Designing an antibody Fv against TonB from Runella zeae

An arginine on a loop between helices, with glutamates nearby, was the most distinctive residue of this site on the energy transducer TonB from Runella zeae. All structures and binding effects described here were computed, and none was measured.

Target sequence: MNSSFSKLFFLGLFVAYFGTIMRCLSQTEMVFLRVETPPQFVGGQDSLTVYLKNNLRYPTQAYQAKITGKVMVRFVVGSNGEISKSEIISGIGYGCDEEALRVVTLFPKWVPGRQSGKNVAVQQILPIEFALD

Starting Fv: VH: QVQLQQSRAELARPGASVKMSCKASGYNFIYVNMQWVKQRPGQALEWIGYIAPYFDSTKNNQKFKDKATLTADKSSSTAYMQLSSLTSDDSAVYYCARYYLEYEYWGQGTTLTVSS VL: DIVLTQSPAILSVTPGDSVSLSCRASQSISSTLHWYQQRSHESPRLLITYASSRASGIPSRFSGNGSGTDFTLNINSVETEDFGMYFCQQEKSLPFTFGGGTKLEIK

Computed backbone of the complex, before any changes:
Amino acid sequence: MNSSFSKLFFLGLFVAYFGTIMRCLSQTEMVFLRVETPPQFVGGQDSLTVYLKNNLRYPTQAYQAKITGKVMVRFVVGSNGEISKSEIISGIGYGCDEEALRVVTLFPKWVPGRQSGKNVAVQQILPIEFALD
Amino acid sequence: QVQLQQSRAELARPGASVKMSCKASGYNFIYVNMQWVKQRPGQALEWIGYIAPYFDSTKNNQKFKDKATLTADKSSSTAYMQLSSLTSDDSAVYYCARYYLEYEYWGQGTTLTVSS
Amino acid sequence: DIVLTQSPAILSVTPGDSVSLSCRASQSISSTLHWYQQRSHESPRLLITYASSRASGIPSRFSGNGSGTDFTLNINSVETEDFGMYFCQQEKSLPFTFGGGTKLEIK
């Protein structure tokens, strides 16, 4: 059995540790890599495809040079569904990388990922395709 | 042809609210985000935010979070912006705008004058 | 917020002159910088995207360059329809922001 001093000391450390975690969470969320239920664009993959088709701006220099391909963008879907921390993993240049970041930054809220009955922040990697019709 | 037709100039008193419109034609309004921009006389443009009409979802510049409310009526292809608790600082021209491929389309602007 | 500082505030020129307008960002925005023209009583008009790409229908006398924090809009042989305001805009991070503008006016 722990002594009264040990219990008070342990509780004090736990409270201080928990308080530090809560402060960190208010500044930056804990970000999961794998979850029970992944985040989703509202309406699922089909809606995401339609959204990108209608809201992705083809950079003029890429369009004129007939540049096509996929830009791989990493971002976080927050526990509130908001998008943050977007960055290019793999690009194709000609302004497409910047446009892919712009469109991801402007995403409407996603359905957040879930873990153990709670909404959680989750990292996503999404290919943004530039294609010519 | 893509067109963005904004509502006519507004005159309002301090403390009032106004709701201005941006009617879209020539494209599928539902799936395309609509941006809103403010320009005070002799000053820089300010990005207010956008609305994604299909999702009825908005993203606002924090500066305008409690000032501007963005909505859309999908059946009439019209985006709306309501400005509340008006002050003289809200006197400006307000634009709606959208992108399509390499093109950018702007409304003609709605002038709001707030006078005591 | 990323602050864009444009200089000069006013640029008085004669048609036929060539000019350069500056836009400096408070932190790196890569090449995610756009240039707009606004003639008196008109909506903004997109001139240059991604620092250097002319938008569709923009005359070749307009060109842009720069990356990171320092950007330039060049106008070769200014024409009478070019007088008005010029703004830069960044779309690197929210909130998107505009520069204060450069007024190009007839001398």

Numbering runs sequentially along each chain and follows no antibody scheme. In the starting model, that arginine, target Arg57, formed a salt bridge with light-chain Glu91. Nearby, light-chain Tyr50 lay against target Pro59, Glu98 and Glu99. Heavy-chain Tyr31 and Asn33 met the target helix bearing Tyr51, Asn54 and Asn55, while heavy-chain Phe55 rested among target Phe41, Val42, Tyr51 and Pro108. Each mutant was made from, and compared with, the parent sequence, meaning the best design up to that point.

1. Light-chain Ser31, which grazed target Glu98, was changed to Gly. With this mutation in place, the target was predicted to be engaged about as well as by the parent sequence, which was kept. Glycine also grazed Glu98, suggesting that the serine hydroxyl had contributed little.

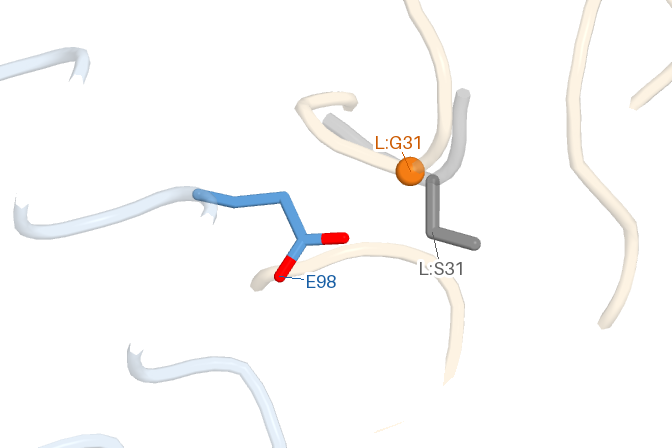
Light-chain Ser31 to Gly beside target Glu98, with the old side chain in gray, the new one in orange and target residues in blue. In every panel, a dashed line is a polar contact in that particular model; the text goes by what most predictions agree on, which may be fewer bonds.

2. Light-chain Thr32, which rested against target Glu98, was changed to Ser. As a result, predicted affinity was gained, and this mutant became the parent sequence. Serine only brushed Glu98, but light-chain Lys92 now met target Leu101, while heavy-chain Leu101 lost its backbone hydrogen bond to target Tyr58. Removing a methyl group may have let the light chain settle more comfortably.

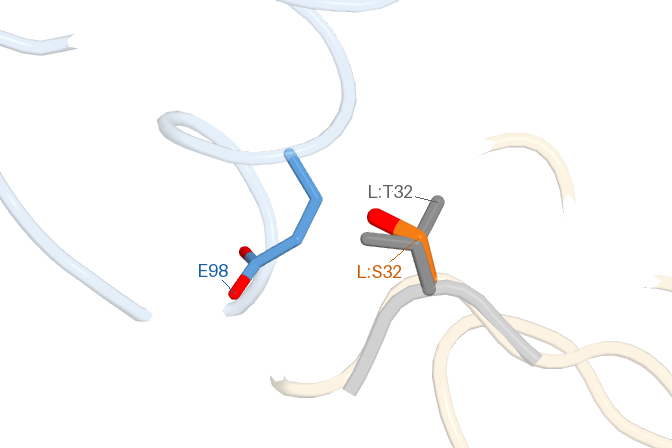
Light-chain Thr32 to Ser beside target Glu98.

3. Heavy-chain Tyr54, which had no lasting target contact, was changed to Lys. Modeling suggested that the binder roughly retained its affinity, and the mutation was not carried forward. Lysine skimmed target Ser47 and heavy-chain Ser57 met target Pro108, while heavy-chain Glu102 drew back from target Tyr63. The position appeared to be peripheral.

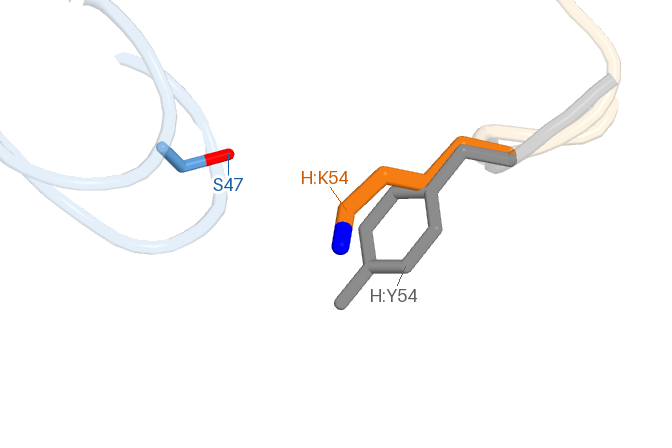
Heavy-chain Tyr54 to Lys near target Ser47.

4. Heavy-chain Asn28 to Asp was combined with heavy-chain Leu101 to Gly. Neither old residue touched the target consistently. With both mutations in place, the target was predicted to be engaged better, and both entered the parent sequence. The new residues made no stable contact either, and heavy-chain Glu102 loosened against target Tyr63, so the contacts did not explain the gain.

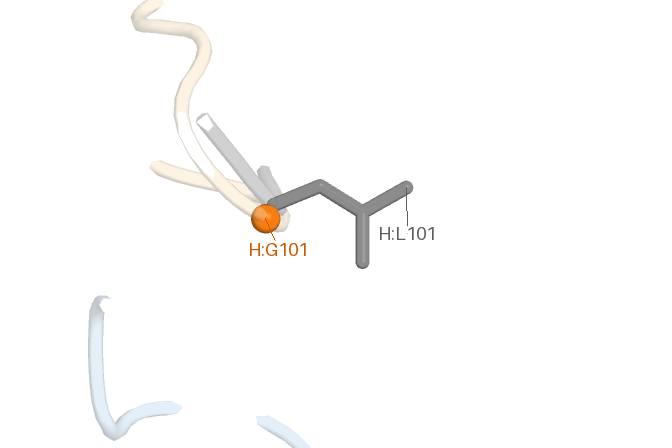
Heavy-chain Leu101 to Gly, with no target residue close enough to be drawn.

5. Heavy-chain Lys59 to Arg came with light-chain Tyr50 to Phe and Phe96 to Leu. The lysine had paired with target Glu82 and bonded to the target Phe107 backbone, and both it and Phe96 had touched target Leu106. The tyrosine had hydrogen-bonded to target Arg57 and Glu99 while covering Pro59, Gly95 and Glu98. As a result of these mutations, much predicted affinity was lost, and the parent sequence stood. Arginine preserved the salt bridge and backbone bonding, but Phe50 merely leaned on target Glu98 and Glu99, and Leu96 fell out of contact. The light-chain losses were plausible causes, though neither was isolated.

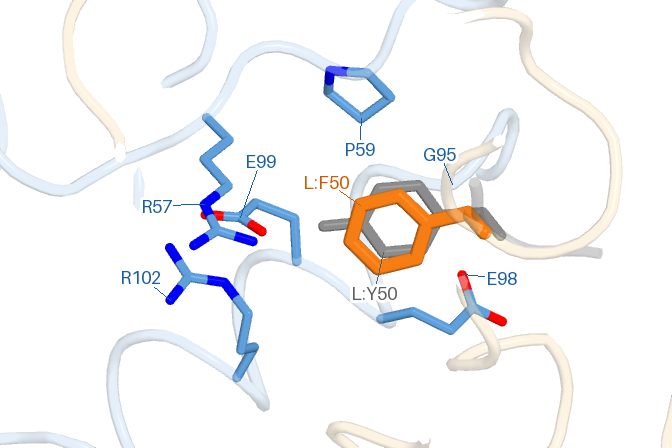
Light-chain Tyr50 to Phe among target Arg57, Pro59, Gly95, Glu98, Glu99 and Arg102.

6. Light-chain Ser31, now lying against target Glu98, was changed to Thr, and light-chain Tyr50, bonded to target Arg57 and Glu99, to Gln. Modeling suggested that the binder lost affinity, so neither mutation was kept. Threonine hydrogen-bonded to target Glu98, and glutamine to the target Gly95 backbone. These new bonds apparently could not replace the tyrosine's ring and hydroxyl.

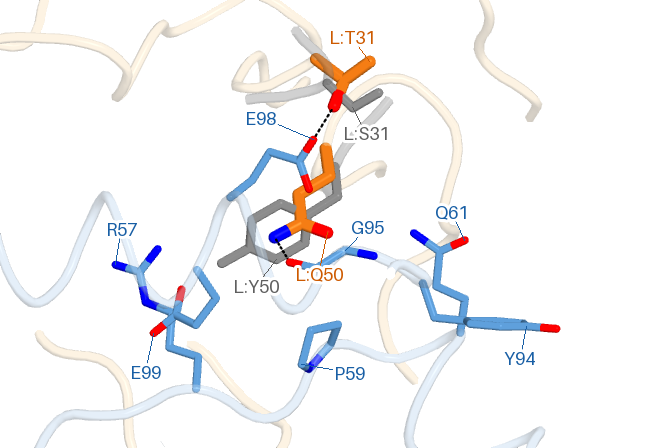
Light-chain Tyr50 to Gln and Ser31 to Thr near target Arg57, Pro59, Gly95, Glu98 and Glu99.

7. Light-chain Tyr50, the partner of target Arg57 and Glu99, was changed to Phe, and light-chain Ser53, bonded to the target Gln61 backbone, to Glu. With this pair in place, modeled engagement was far worse than for the parent sequence, which was retained. Glutamate preserved the Gln61 contacts, whereas phenylalanine touched target Glu98 and Glu99 without hydrogen bonding. The missing hydroxyl was a likely cause, although extra negative charge near an acidic patch could also have hurt.

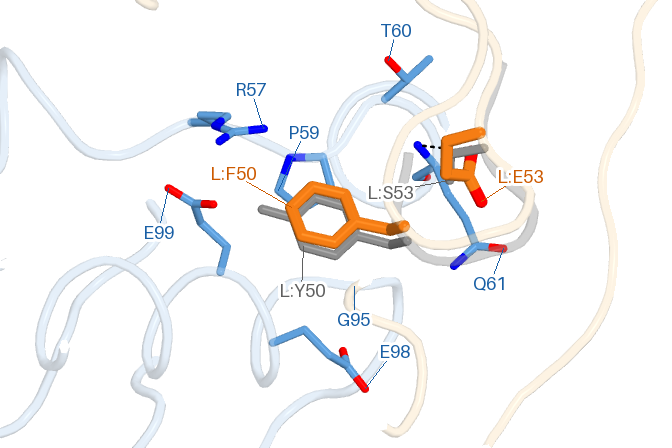
Light-chain Tyr50 to Phe and Ser53 to Glu near target Arg57, Pro59, Gln61, Glu98 and Glu99.

8. Light-chain Tyr50, which linked the target's Arg57 loop to its Glu99 helix, was changed to Trp on its own. As a result, predicted affinity fell sharply, and the parent sequence stayed. Tryptophan lay against target Arg57, Pro59, Gly95, Glu98 and Glu99 but hydrogen-bonded to none. Covering the same surface was apparently insufficient, perhaps because the larger ring shielded charged groups from water without offering them a partner.

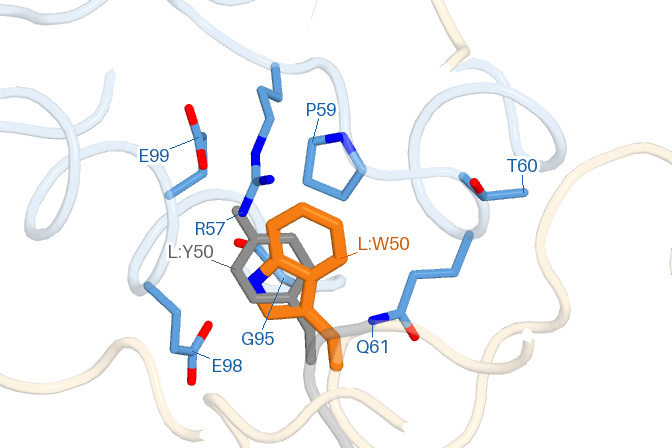
Light-chain Tyr50 to Trp among target Arg57, Pro59, Gly95, Glu98 and Glu99.

9. Heavy-chain Glu102 to Arg was paired with light-chain Tyr50 to Trp. The glutamate had brushed target Tyr63, and the tyrosine had bonded to target Arg57 and Glu99. Modeling suggested that the binder lost affinity, and the pair was set aside. The new arginine sat more firmly against Tyr63, while tryptophan touched target Pro59, Glu98, Glu99 and Arg102 without hydrogen bonds. The loss was smaller than with tryptophan alone, so the heavy-chain mutation may have partly compensated.

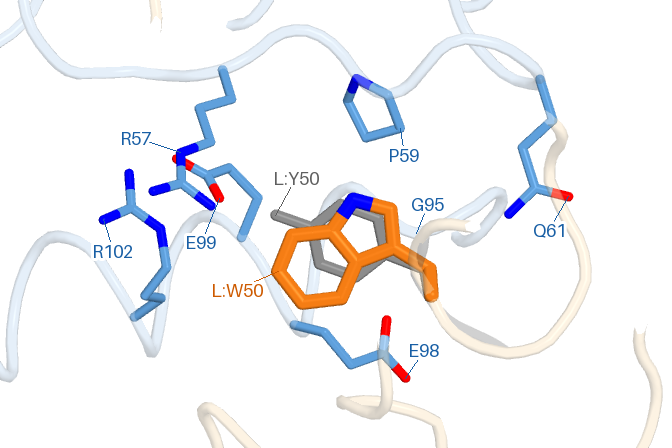
Light-chain Tyr50 to Trp near target Arg57, Pro59, Glu98, Glu99 and Arg102.

10. Light-chain Tyr50, with its ring on target Pro59 and its bonds to target Arg57 and Glu99, was changed to Ser. With serine in place, the target was predicted to be engaged worse than by the parent sequence, which was kept. Serine made only glancing contact with target Gly95 and Glu98. Its hydroxyl presumably sat too near the backbone to reach the tyrosine's partners.

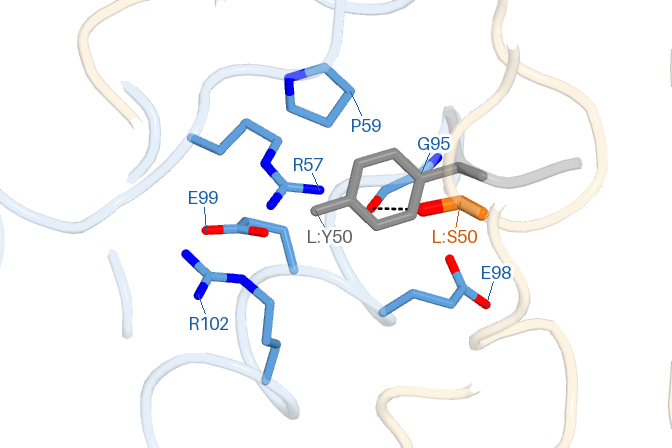
Light-chain Tyr50 to Ser near target Arg57, Pro59, Gly95, Glu98 and Glu99.

11. Heavy-chain Val32 to Ser and Tyr100 to Gly came with light-chain Ser93 to Gly. Only the valine had a steady contact, with target Asn54. As a result of these mutations, predicted affinity was gained, and all three joined the parent sequence. Both new heavy-chain residues lightly touched target Asn54 and Asn55, Gly100 also grazed target Arg57, and light-chain Gly93 stayed clear. Heavy-chain Asp28 now met Asn54 and heavy-chain Arg98 bonded to its backbone, though heavy-chain Lys59 let go of target Leu106 and Phe107. Smaller side chains may have let the heavy-chain loops approach this helix, but no single mutation could be credited.

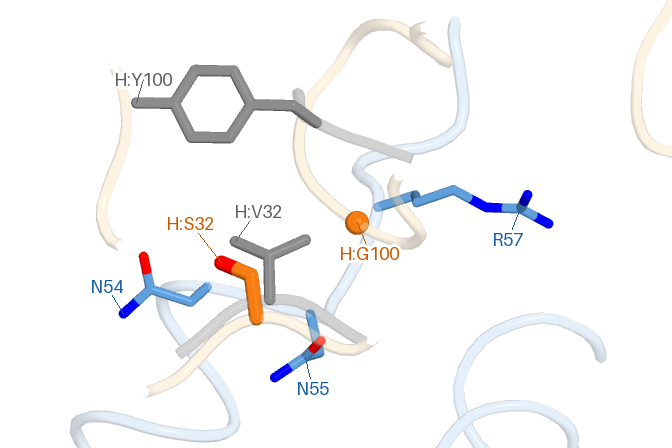
Heavy-chain Val32 to Ser and Tyr100 to Gly near target Asn54, Asn55 and Arg57.

12. The light chain received Ser32 to His, Tyr50 to Arg and Ala55 to Leu. Serine had skimmed target Glu98 and alanine target Thr60, while tyrosine held target Arg57 and Glu99. Modeling suggested that the binder lost a great deal of affinity, and the parent sequence stood. Histidine rested on Glu98, leucine made no stable contact, and arginine lay against target Gly95 and Glu98 without forming a salt bridge. Losing the tyrosine probably contributed, though the added bulk elsewhere may also have mattered.

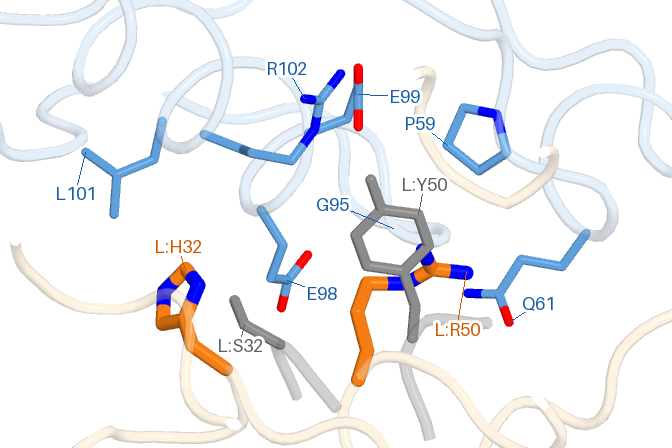
Light-chain Tyr50 to Arg and Ser32 to His near target Pro59, Gly95, Glu98, Glu99 and Leu101.

13. Heavy-chain Asp28 to Asn and Ser32 to Val restored two starting residues. Aspartate had rested on target Asn54, and serine had brushed target Asn54 and Asn55. With both reversions in place, modeled engagement roughly matched that of the parent sequence, which was retained. Valine kept the light contacts, but asparagine had none. Heavy-chain Arg98 lost its bond to Asn54 as heavy-chain Lys59 regained its bond to target Phe107, possibly an even trade. This hinted that the glycine mutations had mattered more in mutants 4 and 11.

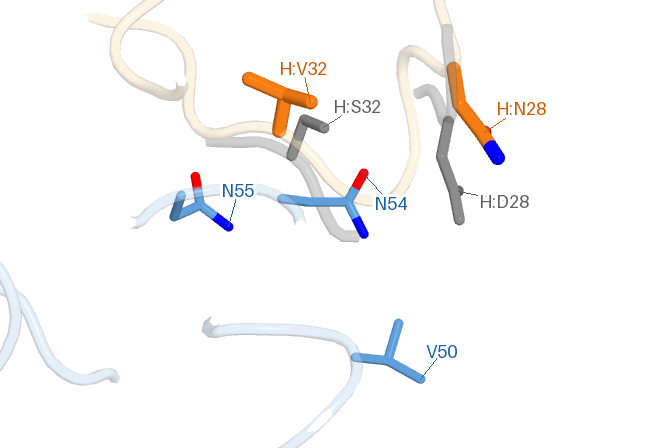
Heavy-chain Ser32 to Val and Asp28 to Asn near target Val50, Asn54 and Asn55.

14. The heavy chain received Tyr50 to Leu and Tyr99 to Pro. Heavy-chain Tyr50 had touched target Leu106 and bonded to its backbone, while Tyr99 had grazed target Asn54, Asn55 and Arg102. As a result of the pair, predicted affinity was gained, and both were kept. Leucine stayed against Leu106 without the hydrogen bond, and proline skimmed target Arg57 and Arg102. Heavy-chain Ser57 met target Pro108, and heavy-chain Lys59 recovered target Leu106 and Phe107. A smaller nonpolar side chain may have allowed a closer fit, or proline may have steadied its loop.

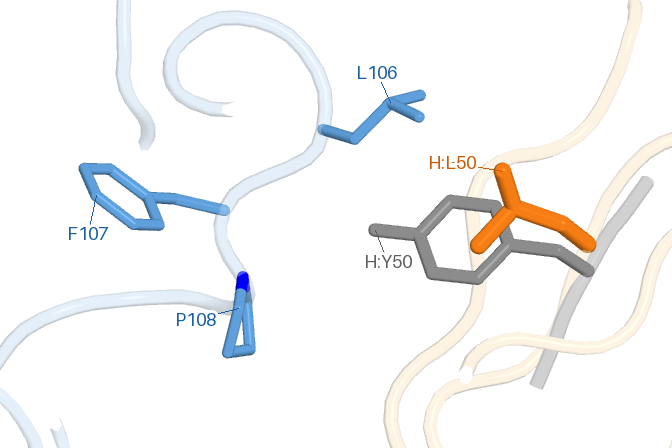
Heavy-chain Tyr50 to Leu beside target Leu106, Phe107 and Pro108.

Mutant 14 was the best design overall and was predicted to bind far better than the start, with a confidently modeled interface. It carried heavy-chain Asp28, Ser32, Leu50, Pro99, Gly100 and Gly101, together with light-chain Ser32 and Gly93.

Final Fv: VH: QVQLQQSRAELARPGASVKMSCKASGYDFIYSNMQWVKQRPGQALEWIGLIAPYFDSTKNNQKFKDKATLTADKSSSTAYMQLSSLTSDDSAVYYCARPGGEYEYWGQGTTLTVSS VL: DIVLTQSPAILSVTPGDSVSLSCRASQSISSSLHWYQQRSHESPRLLITYASSRASGIPSRFSGNGSGTDFTLNINSVETEDFGMYFCQQEKGLPFTFGGGTKLEIK

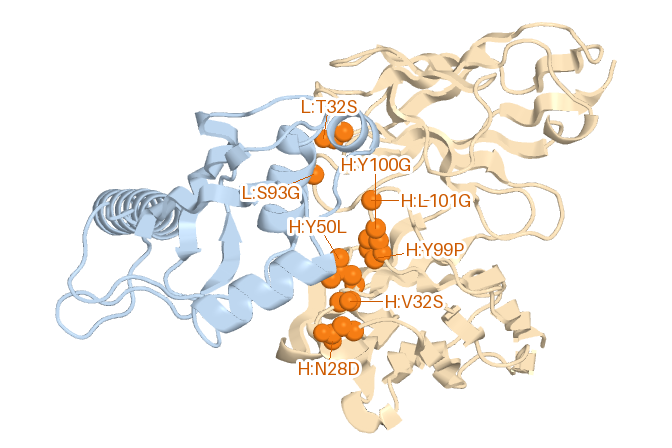
The whole final complex, with the target in pale blue, the binder in pale orange and side chains that differ from the start as orange spheres.

Most clearly, the predictions favored tyrosine at light-chain position 50, where its ring covered target Pro59, Gly95 and Glu98 and its hydroxyl could reach target Arg57 and Glu99. Every mutant with Phe, Gln, Trp, Ser or Arg there fared worse, although only Trp and Ser were tried alone.

The modeled interface also rested on aromatic heavy-chain Tyr31 and Phe55, on hydrogen bonding by heavy-chain Asn33 and Arg98, and on nonpolar light-chain Leu94 and Phe96 against target Thr105 and Leu106. Salt bridges joined light-chain Glu91 to target Arg57 and heavy-chain Lys59 to target Glu82. None of these positions was varied alone, so their needs were inferred from contacts.

Around these anchors, the predictions favored smaller side chains: serine at light-chain position 32 and, within combined mutations, leucine at heavy-chain position 50 and proline and glycines at heavy-chain positions 99 to 101. They argued against giving up light-chain Tyr50, whether for a larger ring, a shorter polar group or a positive charge.